# Fitting an antibody to a BON domain

The target is a bacterial BON domain-containing protein. Its binding site spans helices, strands and the loops between them.

Target sequence: MDQKENQTDLKITQQIRQSVMADGSLSFTAKNVKIITAGGKVTLRGPVKTDAERSAIEAAARKVAGVSQVDNQIEVKK

The binder is an antibody Fv, starting from: VH: EVQLVESGGGLVQPGGSLRLSCAASGFTISNYEMHWVRQAPGKGLEWVASIIVRDGGTSYADSVKGRFTISADTSKNTAYLQMNSLRAEDTAVYYCARLIVDLWNDTPETYWGQGTLVTVSS VL: DIQMTQSPSSLSASVGDRVTITCRASQSILDDLAWYQQKPGKAPKLLIYSADKLQSGVPSRFSGSRSGTDFTLTISSLQPEDFATYYCQQGLYLPFTFGQGTKVEIK

The two are predicted to dock like this:
């Protein structure tokens, strides 16, 4: 599933990305997760190093205005 | 065949600006992250900047924050490094790279361009 | 930032020698350590990823290992084409950081 060009949804994705990039506790692997927003529903996909990283990314997504739902498909590998 | 081709290097005075380009072929940059890494003459490698091309997330080395901007134009399959307020210590060969070391793919692939020389001198 | 301390800075060796290069990370980087080879005028070439995994197309005389934050690149029997500079790189956290390099020269 790829990010659609809806401007409100794209802005949500970008705000989540900005928050994730700014978090110094996250590995680069975690910073590189896929973030897709459609109609205020955010889907998170990709590998991370720890359960803590998975949870931190979900929390970052939920803080962004306009997010109604988070579908966290992130997998912990290693 | 994957290729990365840098261009835009040259001689510039301190305080000047240059824009480097990294033209990619053999893959679509919108699916990847792209990096700039530099090497001063006779010295080692230094990471400069990264972009998560999918949605524009960026990060910079402290030595270049506020002066350099990494960007991408997916329609041209090209990444850029805008370098402003250049200093003598920015003199280096600049490489663009795809540095996939630990992704959800189990077989990492790295690609480097040939490099473009930036010389900052009076 | 994670410092990568690479040693030695240079070494002289003969064809057929066993060569060992080390990197120490200033904090845990898990297995996120790559080894690169660089020849003059060329971009770096990936040899080893994830500390001990050999990149496709790289000869089996190259190997990597990890003990805690200490990482080792070994060339079991040095060949003429192996005279180059070698770098380690941690890829766990930004900023990505490299060792200072090890130049391997003909004795």
């Amino acid at each position: 599933m790829d990010q659609k060009e809806n401007q409100t949804d794209l802005k949500i994705t970008q705000q989540i990305r900005q928050s994730v990039m700014a978090d110094g506790s996250l590995s680069f692997t975690a910073k590189n997760v896929k973030i897709i927003t459609a109609g205020g529903k955010v889907t998170l996909r990709g590998p991370v190093k720890t359960d803590a990283e998975r949870s931190a990314i979900e929390a970052a997504a939920r803080k962004v205005a306009g997010v109604s739902q988070v579908d966290n498909q992130i997998e912990v590998k290693k | 065949e994957v290729q990365l081709v840098e261009s835009g290097g040259g001689l510039v005075q301190p305080g000047g600006s240059l824009r480097l380009s990294c033209a990619a072929s053999g893959f679509t940059i919108s699916n990847y992250e792209m990096h700039w890494v530099r090497q001063a003459p006779g010295k080692g490698l230094e990471w400069v900047a990264s972009i998560i091309v999918r949605d524009g997330g960026t990060s910079y080395a402290d030595s270049v924050k506020g002066r350099f901007t990494i960007s991408a134009d997916t329609s041209k399959n090209t990444a850029y490094l805008q370098m402003n307020s250049l200093r003598a210590e920015d003199t280096a060969v600049y490489y663009c790279a795809r540095l996939i070391v630990d992704l959800w793919n189990d077989t990492p692939e790295t690609y480097w361009g040939q490099g473009t020389l930036v010389t900052v001198s009076s | 930032d994670i410092q990568m301390t690479q040693s030695p800075s240079s070494l002289s060796a003969s064809v057929g020698d066993r060569v060992t290069i080390t990197c120490r990370a200033s904090q845990s980087i898990l297995d996120d350590l790559a080894w690169y080879q660089q020849k003059p005028g060329k971009a770096p070439k990936l040899l080893i990823y994830s500390a001990d995994k050999l990149q496709s197309g790289v000869p089996s005389r190259f190997s990597g290992s990890r003990s805690g934050t200490d990482f080792t690149l070994t060339i079991s029997s040095l060949q003429p084409e192996d005279f180059a500079t070698y770098y380690c790189q941690q890829g766990l956290y930004l900023p990505f950081t490299f060792g200072q390099g090890t130049k391997v020269e003909i004795k």

Binder residues carry H: (heavy chain) or L: (light chain), numbered sequentially along each chain; target residues have no prefix. The site includes helical Arg17, Met21, Phe28 and Asn32, with Lys34 on a strand and Pro47 and Lys49 in a loop.

All structures and binding outcomes here are computed, not measured. Each round modifies the baseline, the best design so far.

## 1. H:Ile52 and L:Leu30

H:Ile52, in CDR-H2, packs against Arg17, Met21, Phe28 and Asn32, while L:Leu30, in CDR-L1, grazes Lys49. What happens on changing isoleucine 52 to lysine and leucine 30 to tryptophan?

The pair is predicted to diminish binding sharply, and no reliable pose emerges. A positive charge beside Arg17 is a plausible cause, but the tryptophan could also be responsible.

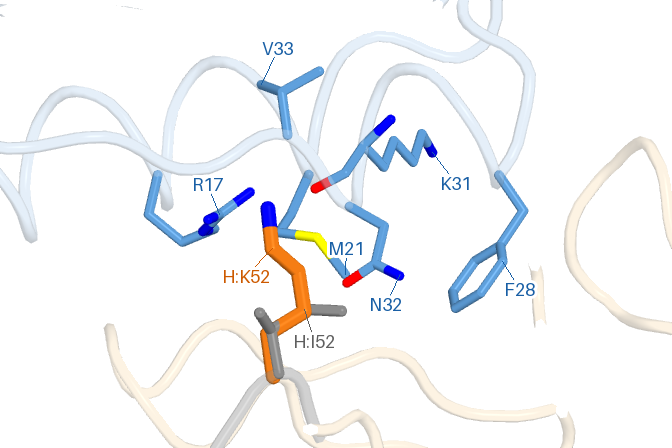
H:Ile52 to lysine, overlaid on the earlier pose near Arg17, Met21 and Phe28, with the old side chain gray, the new orange and target residues blue. In every panel, a dashed line is a polar contact in that particular model; the text goes by what most predictions agree on, which may be fewer bonds.

## 2. H:Arg54

This CDR-H2 residue hydrogen-bonds to Asn32 and the Val33 backbone, but lies near the like-charged Arg17. Does changing arginine 54 to glutamine matter?

Predicted binding hardly moves. Glutamine bonds to the Ile35 backbone instead, so reduced repulsion may offset the lost bonds.

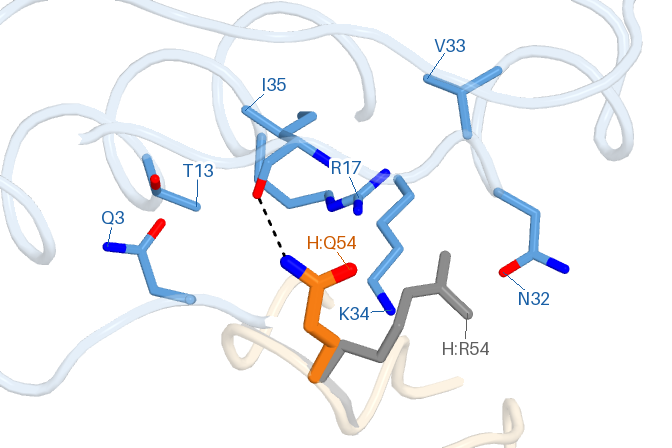
H:Arg54 to glutamine, with Arg17, Asn32, Val33 and Ile35.

## 3. H:Glu33

In CDR-H1, H:Glu33 rests on Phe28 and hydrogen-bonds to Asn32. What about glutamate 33 to serine?

The predicted effect is positive, and this becomes the baseline. Serine only brushes both residues, while H:Arg54 loses its Asn32 bonds and trades Arg17 for Lys34 as a neighbor. Perhaps a charged group is costly to bury beside Phe28.

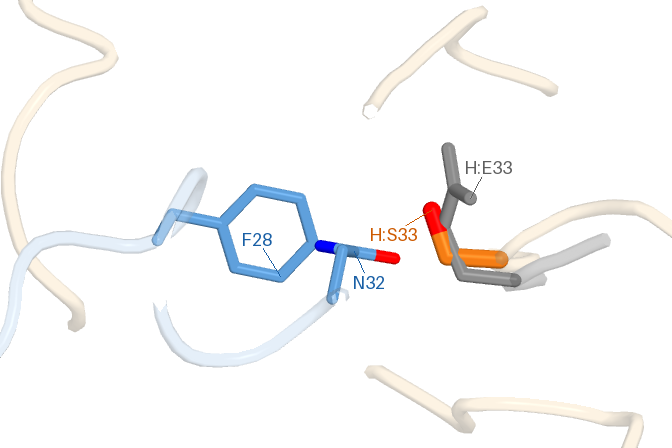
H:Glu33 to serine, with Phe28 and Asn32.

## 4. H:Trp104 and L:Tyr93

H:Trp104, in CDR-H3, lies against Gly46, Pro47, Glu75 and Lys77, with a backbone hydrogen bond to Lys77. L:Tyr93, in CDR-L3, covers Leu26 and Ser27. How do tryptophan 104 to glutamate and tyrosine 93 to lysine fare?

Together they are predicted to boost binding, and both are carried forward. The glutamate forms a salt bridge with Arg45, the lysine skims Gly24 through Phe28, and H:Ile52 and H:Leu103 gain packing on Asn32. An acid may suit this basic surface, though neither change can be credited alone.

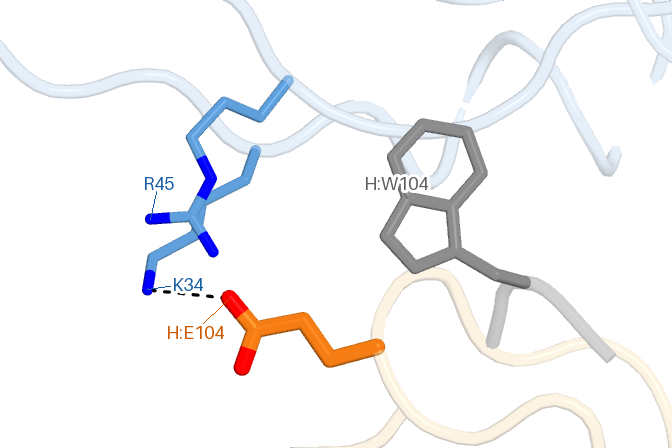
H:Trp104 to glutamate, with the old binder overlaid on the new pose near Lys34 and Arg45.

## 5. H:Leu103

This CDR-H3 side chain contacts Asn32, Val33 and Lys34. What follows from changing leucine 103 to glycine?

The change is predicted to boost binding and joins the baseline. Glycine scarcely reaches Pro47, and H:Glu104 loses Arg45. However, H:Ser33 settles onto Phe28, and H:Asp102 packs on Thr29 and pairs with Lys49. A smaller, more flexible residue probably lets the loop reseat.

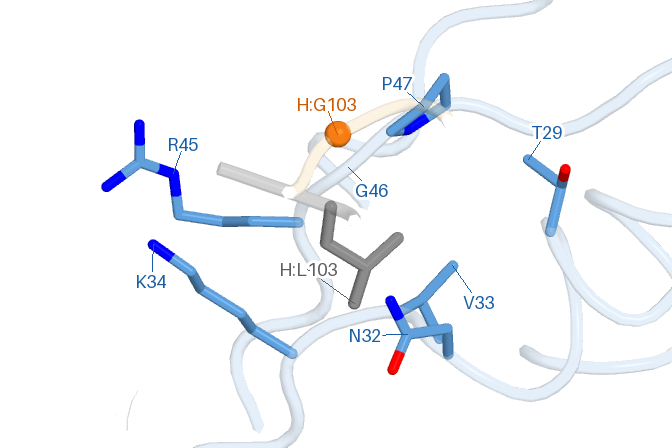
H:Leu103 to glycine, with Asn32, Val33, Lys34 and Pro47.

## 6. H:Ser33 and L:Leu30

These residues now pack on Phe28 and Lys49, respectively. What do serine 33 to asparagine and leucine 30 to phenylalanine do?

The predicted effect is strongly negative. Asparagine keeps Phe28 and hydrogen-bonds to Asn32, but H:Ile52 and H:Glu104 lose Asn32, and phenylalanine finds no lasting contact. Either larger side chain might disturb the fit.

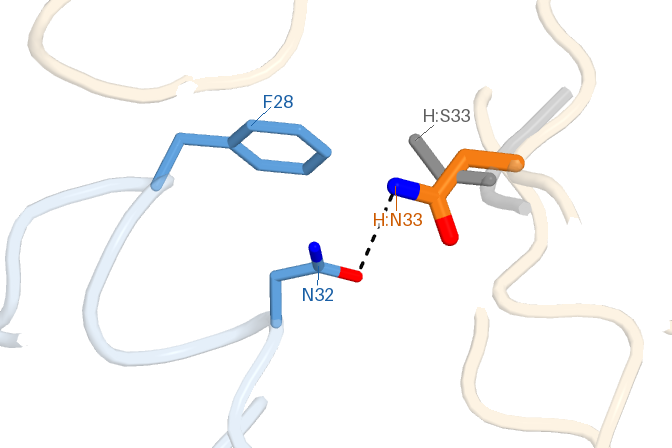
H:Ser33 to asparagine, with Phe28 and Asn32.

## 7. H:Asp102

This CDR-H3 acid touches Thr29 and forms a salt bridge with Lys49. Where does aspartate 102 to tyrosine lead?

The predicted effect is neutral. The salt bridge disappears, but the residue's backbone bonds to Thr29, and H:Glu104 shifts its packing from Asn32 to Pro47. L:Asp32, which also pairs with Lys49, may make this charge dispensable.

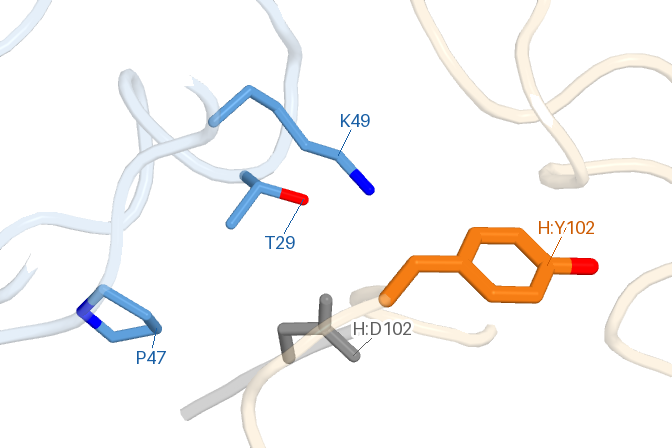
H:Asp102 to tyrosine, with Thr29, Pro47 and Lys49.

## 8. L:Leu92

In CDR-L3, L:Leu92 leans on Ser27 and Lys49 and shares a backbone hydrogen bond with Phe28. What comes of leucine 92 to asparagine?

Predicted binding stays about level. The side-chain packing goes, but the backbone bond survives and may be the more important contact.

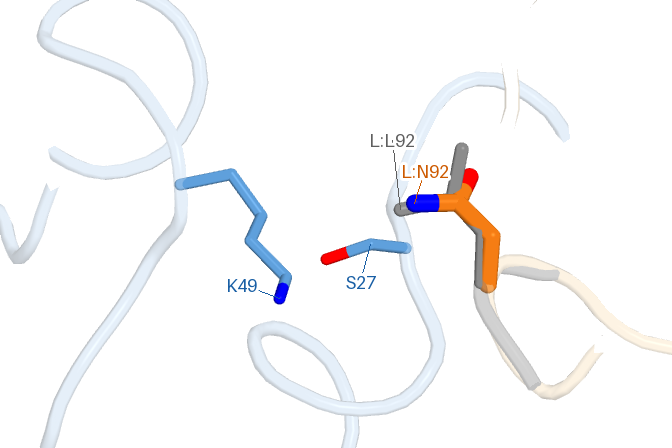
L:Leu92 to asparagine, with Ser27 and Lys49.

## 9. L:Phe96

This CDR-L3 ring packs against Phe28. How does phenylalanine 96 to valine turn out?

It is predicted to diminish binding greatly. Valine makes no stable target contact, H:Ser33 loses Phe28, and H:Asp102 loses Thr29 and Lys49. Valine seems too short to line the pocket around Phe28.

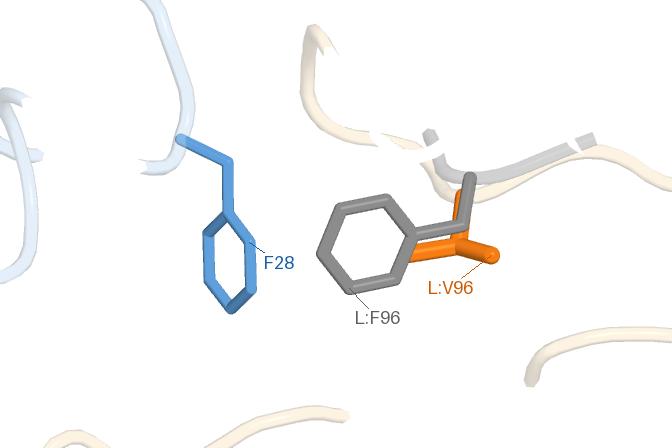
L:Phe96 to valine, with Phe28.

## 10. H:Val101 and L:Lys93

H:Val101, in CDR-H3, touches Phe28 and Asn32; L:Lys93 lightly meets Gly24 through Phe28. What about valine 101 to threonine with lysine 93 to tryptophan?

The predicted effect is heavily negative, with no dependable pose. A hydroxyl beside Phe28 or a bulky ring at the edge could be to blame; the pairing leaves this open.

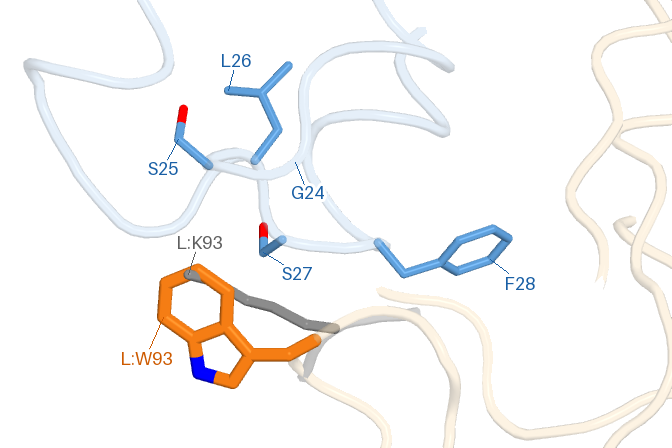
L:Lys93 to tryptophan, overlaid on the earlier pose beside Gly24 through Phe28.

## 11. H:Thr58

This CDR-H2 residue just reaches Met21. Does threonine 58 to leucine make a difference?

Essentially none is predicted. Leucine also only grazes Met21, suggesting a peripheral position.

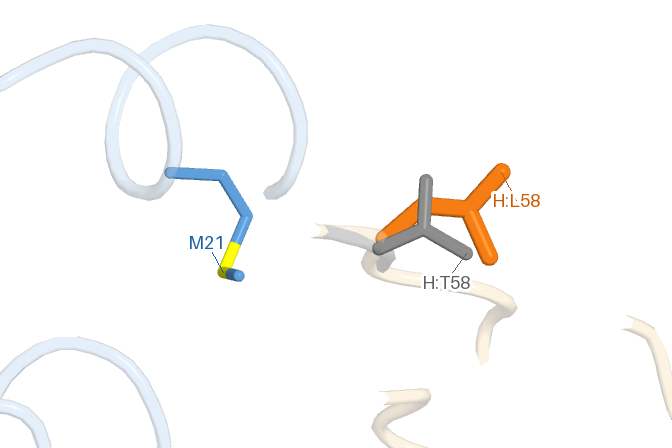
H:Thr58 to leucine, with Met21.

## 12. H:Asp102

The baseline aspartate still engages Thr29 and Lys49. What does aspartate 102 to glutamate bring?

Predicted binding holds steady. Glutamate keeps both contacts and adds Pro47, while H:Glu104 stops packing on Asn32. As with tyrosine, the position appears tolerant.

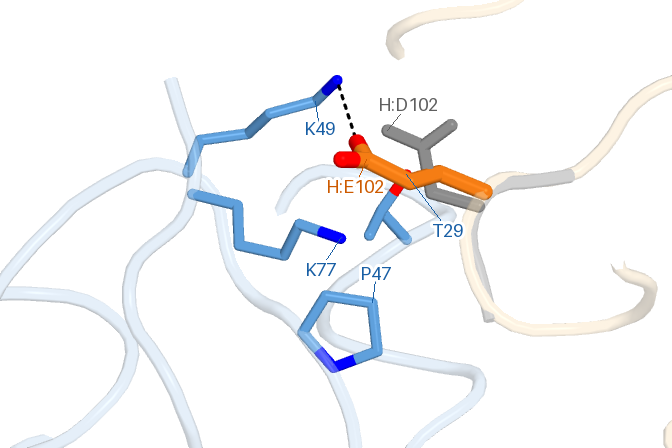
H:Asp102 to glutamate, with Thr29, Pro47 and Lys49.

## 13. L:Leu92

Recall that this leucine meets Ser27, Lys49 and the Phe28 backbone. What happens with leucine 92 to serine?

The predicted effect is negligible. Like asparagine, serine retains just the backbone bond, suggesting the side chain contributes little.

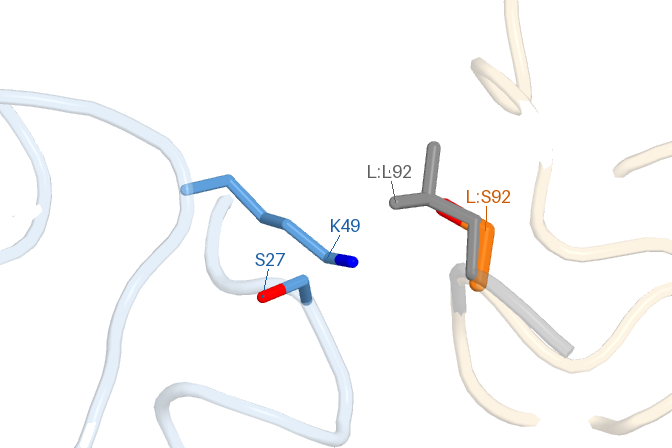
L:Leu92 to serine, with Ser27 and Lys49.

## 14. L:Phe96

The baseline ring still sits against Phe28. How about phenylalanine 96 to leucine?

Predicted binding is roughly unchanged. Leucine keeps the Phe28 contact, while nearby heavy-chain contacts reshuffle around Thr29 and Asn32. Set beside valine, this suggests hydrophobic reach matters more than aromaticity.

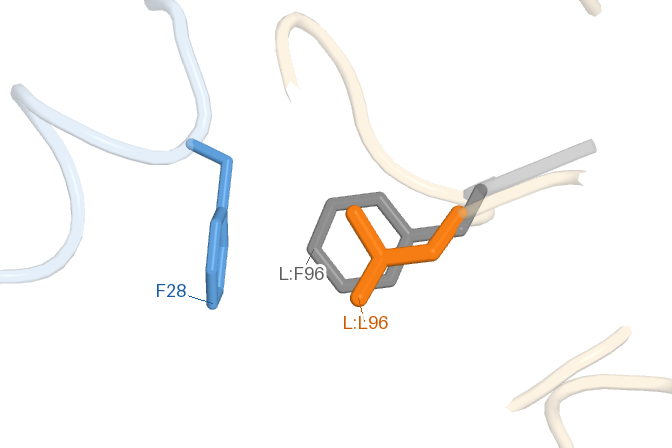
L:Phe96 to leucine, with Phe28.

## 15. H:Asp55

In CDR-H2, H:Asp55 packs on Thr13 and Arg17 and forms a salt bridge with the latter. What follows from aspartate 55 to alanine?

The change is predicted to diminish binding severely. Alanine still touches Arg17 but loses the salt bridge and Thr13, and H:Ile52 slips from Arg17 toward Lys31. The charge pair probably anchors this loop.

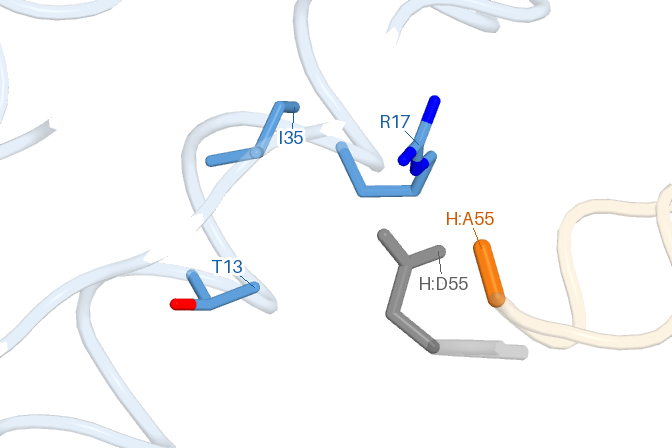
H:Asp55 to alanine, with Thr13 and Arg17.

## What this target wants

The best design comes from round 5, carries H:Ser33, H:Gly103, H:Glu104 and L:Lys93, and is predicted to bind far better than the start: VH: EVQLVESGGGLVQPGGSLRLSCAASGFTISNYSMHWVRQAPGKGLEWVASIIVRDGGTSYADSVKGRFTISADTSKNTAYLQMNSLRAEDTAVYYCARLIVDGENDTPETYWGQGTLVTVSS VL: DIQMTQSPSSLSASVGDRVTITCRASQSILDDLAWYQQKPGKAPKLLIYSADKLQSGVPSRFSGSRSGTDFTLTISSLQPEDFATYYCQQGLKLPFTFGQGTKVEIK

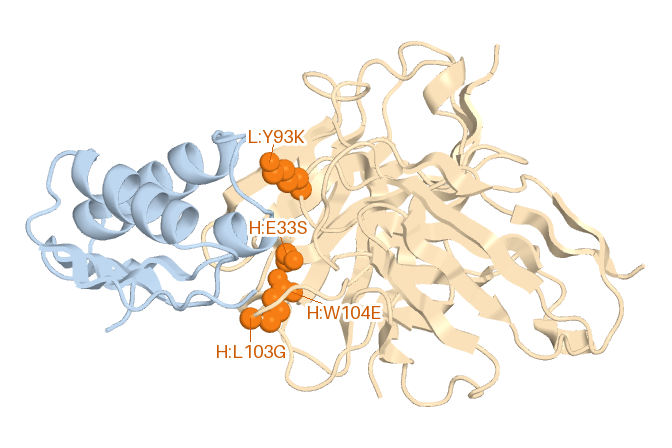
The final complex, with the target pale blue, the binder pale orange and changed side chains as orange spheres.

The predictions favor a largely nonpolar pocket for Phe28, lined by H:Ser33, H:His35, H:Val101, L:Leu94 and a phenylalanine or leucine at L:96. They favor an acid at H:55 facing Arg17, serine over glutamate at H:33, and glycine over leucine at H:103. The modelled interface also rests on H:Ile52 against Arg17 and Met21, L:Asp32 against Lys49, and the L:92 backbone against Phe28. H:Glu104 and L:Lys93 are supported only as a pair.

The side chains at H:54, H:58, H:102 and L:92 look negotiable. The predictions argue against shortening L:96 to valine or stripping the acid from H:55. They also counsel caution with lysine at H:52, asparagine at H:33, threonine at H:101, aromatics at L:30 and tryptophan at L:93, although each of these appeared only alongside another change.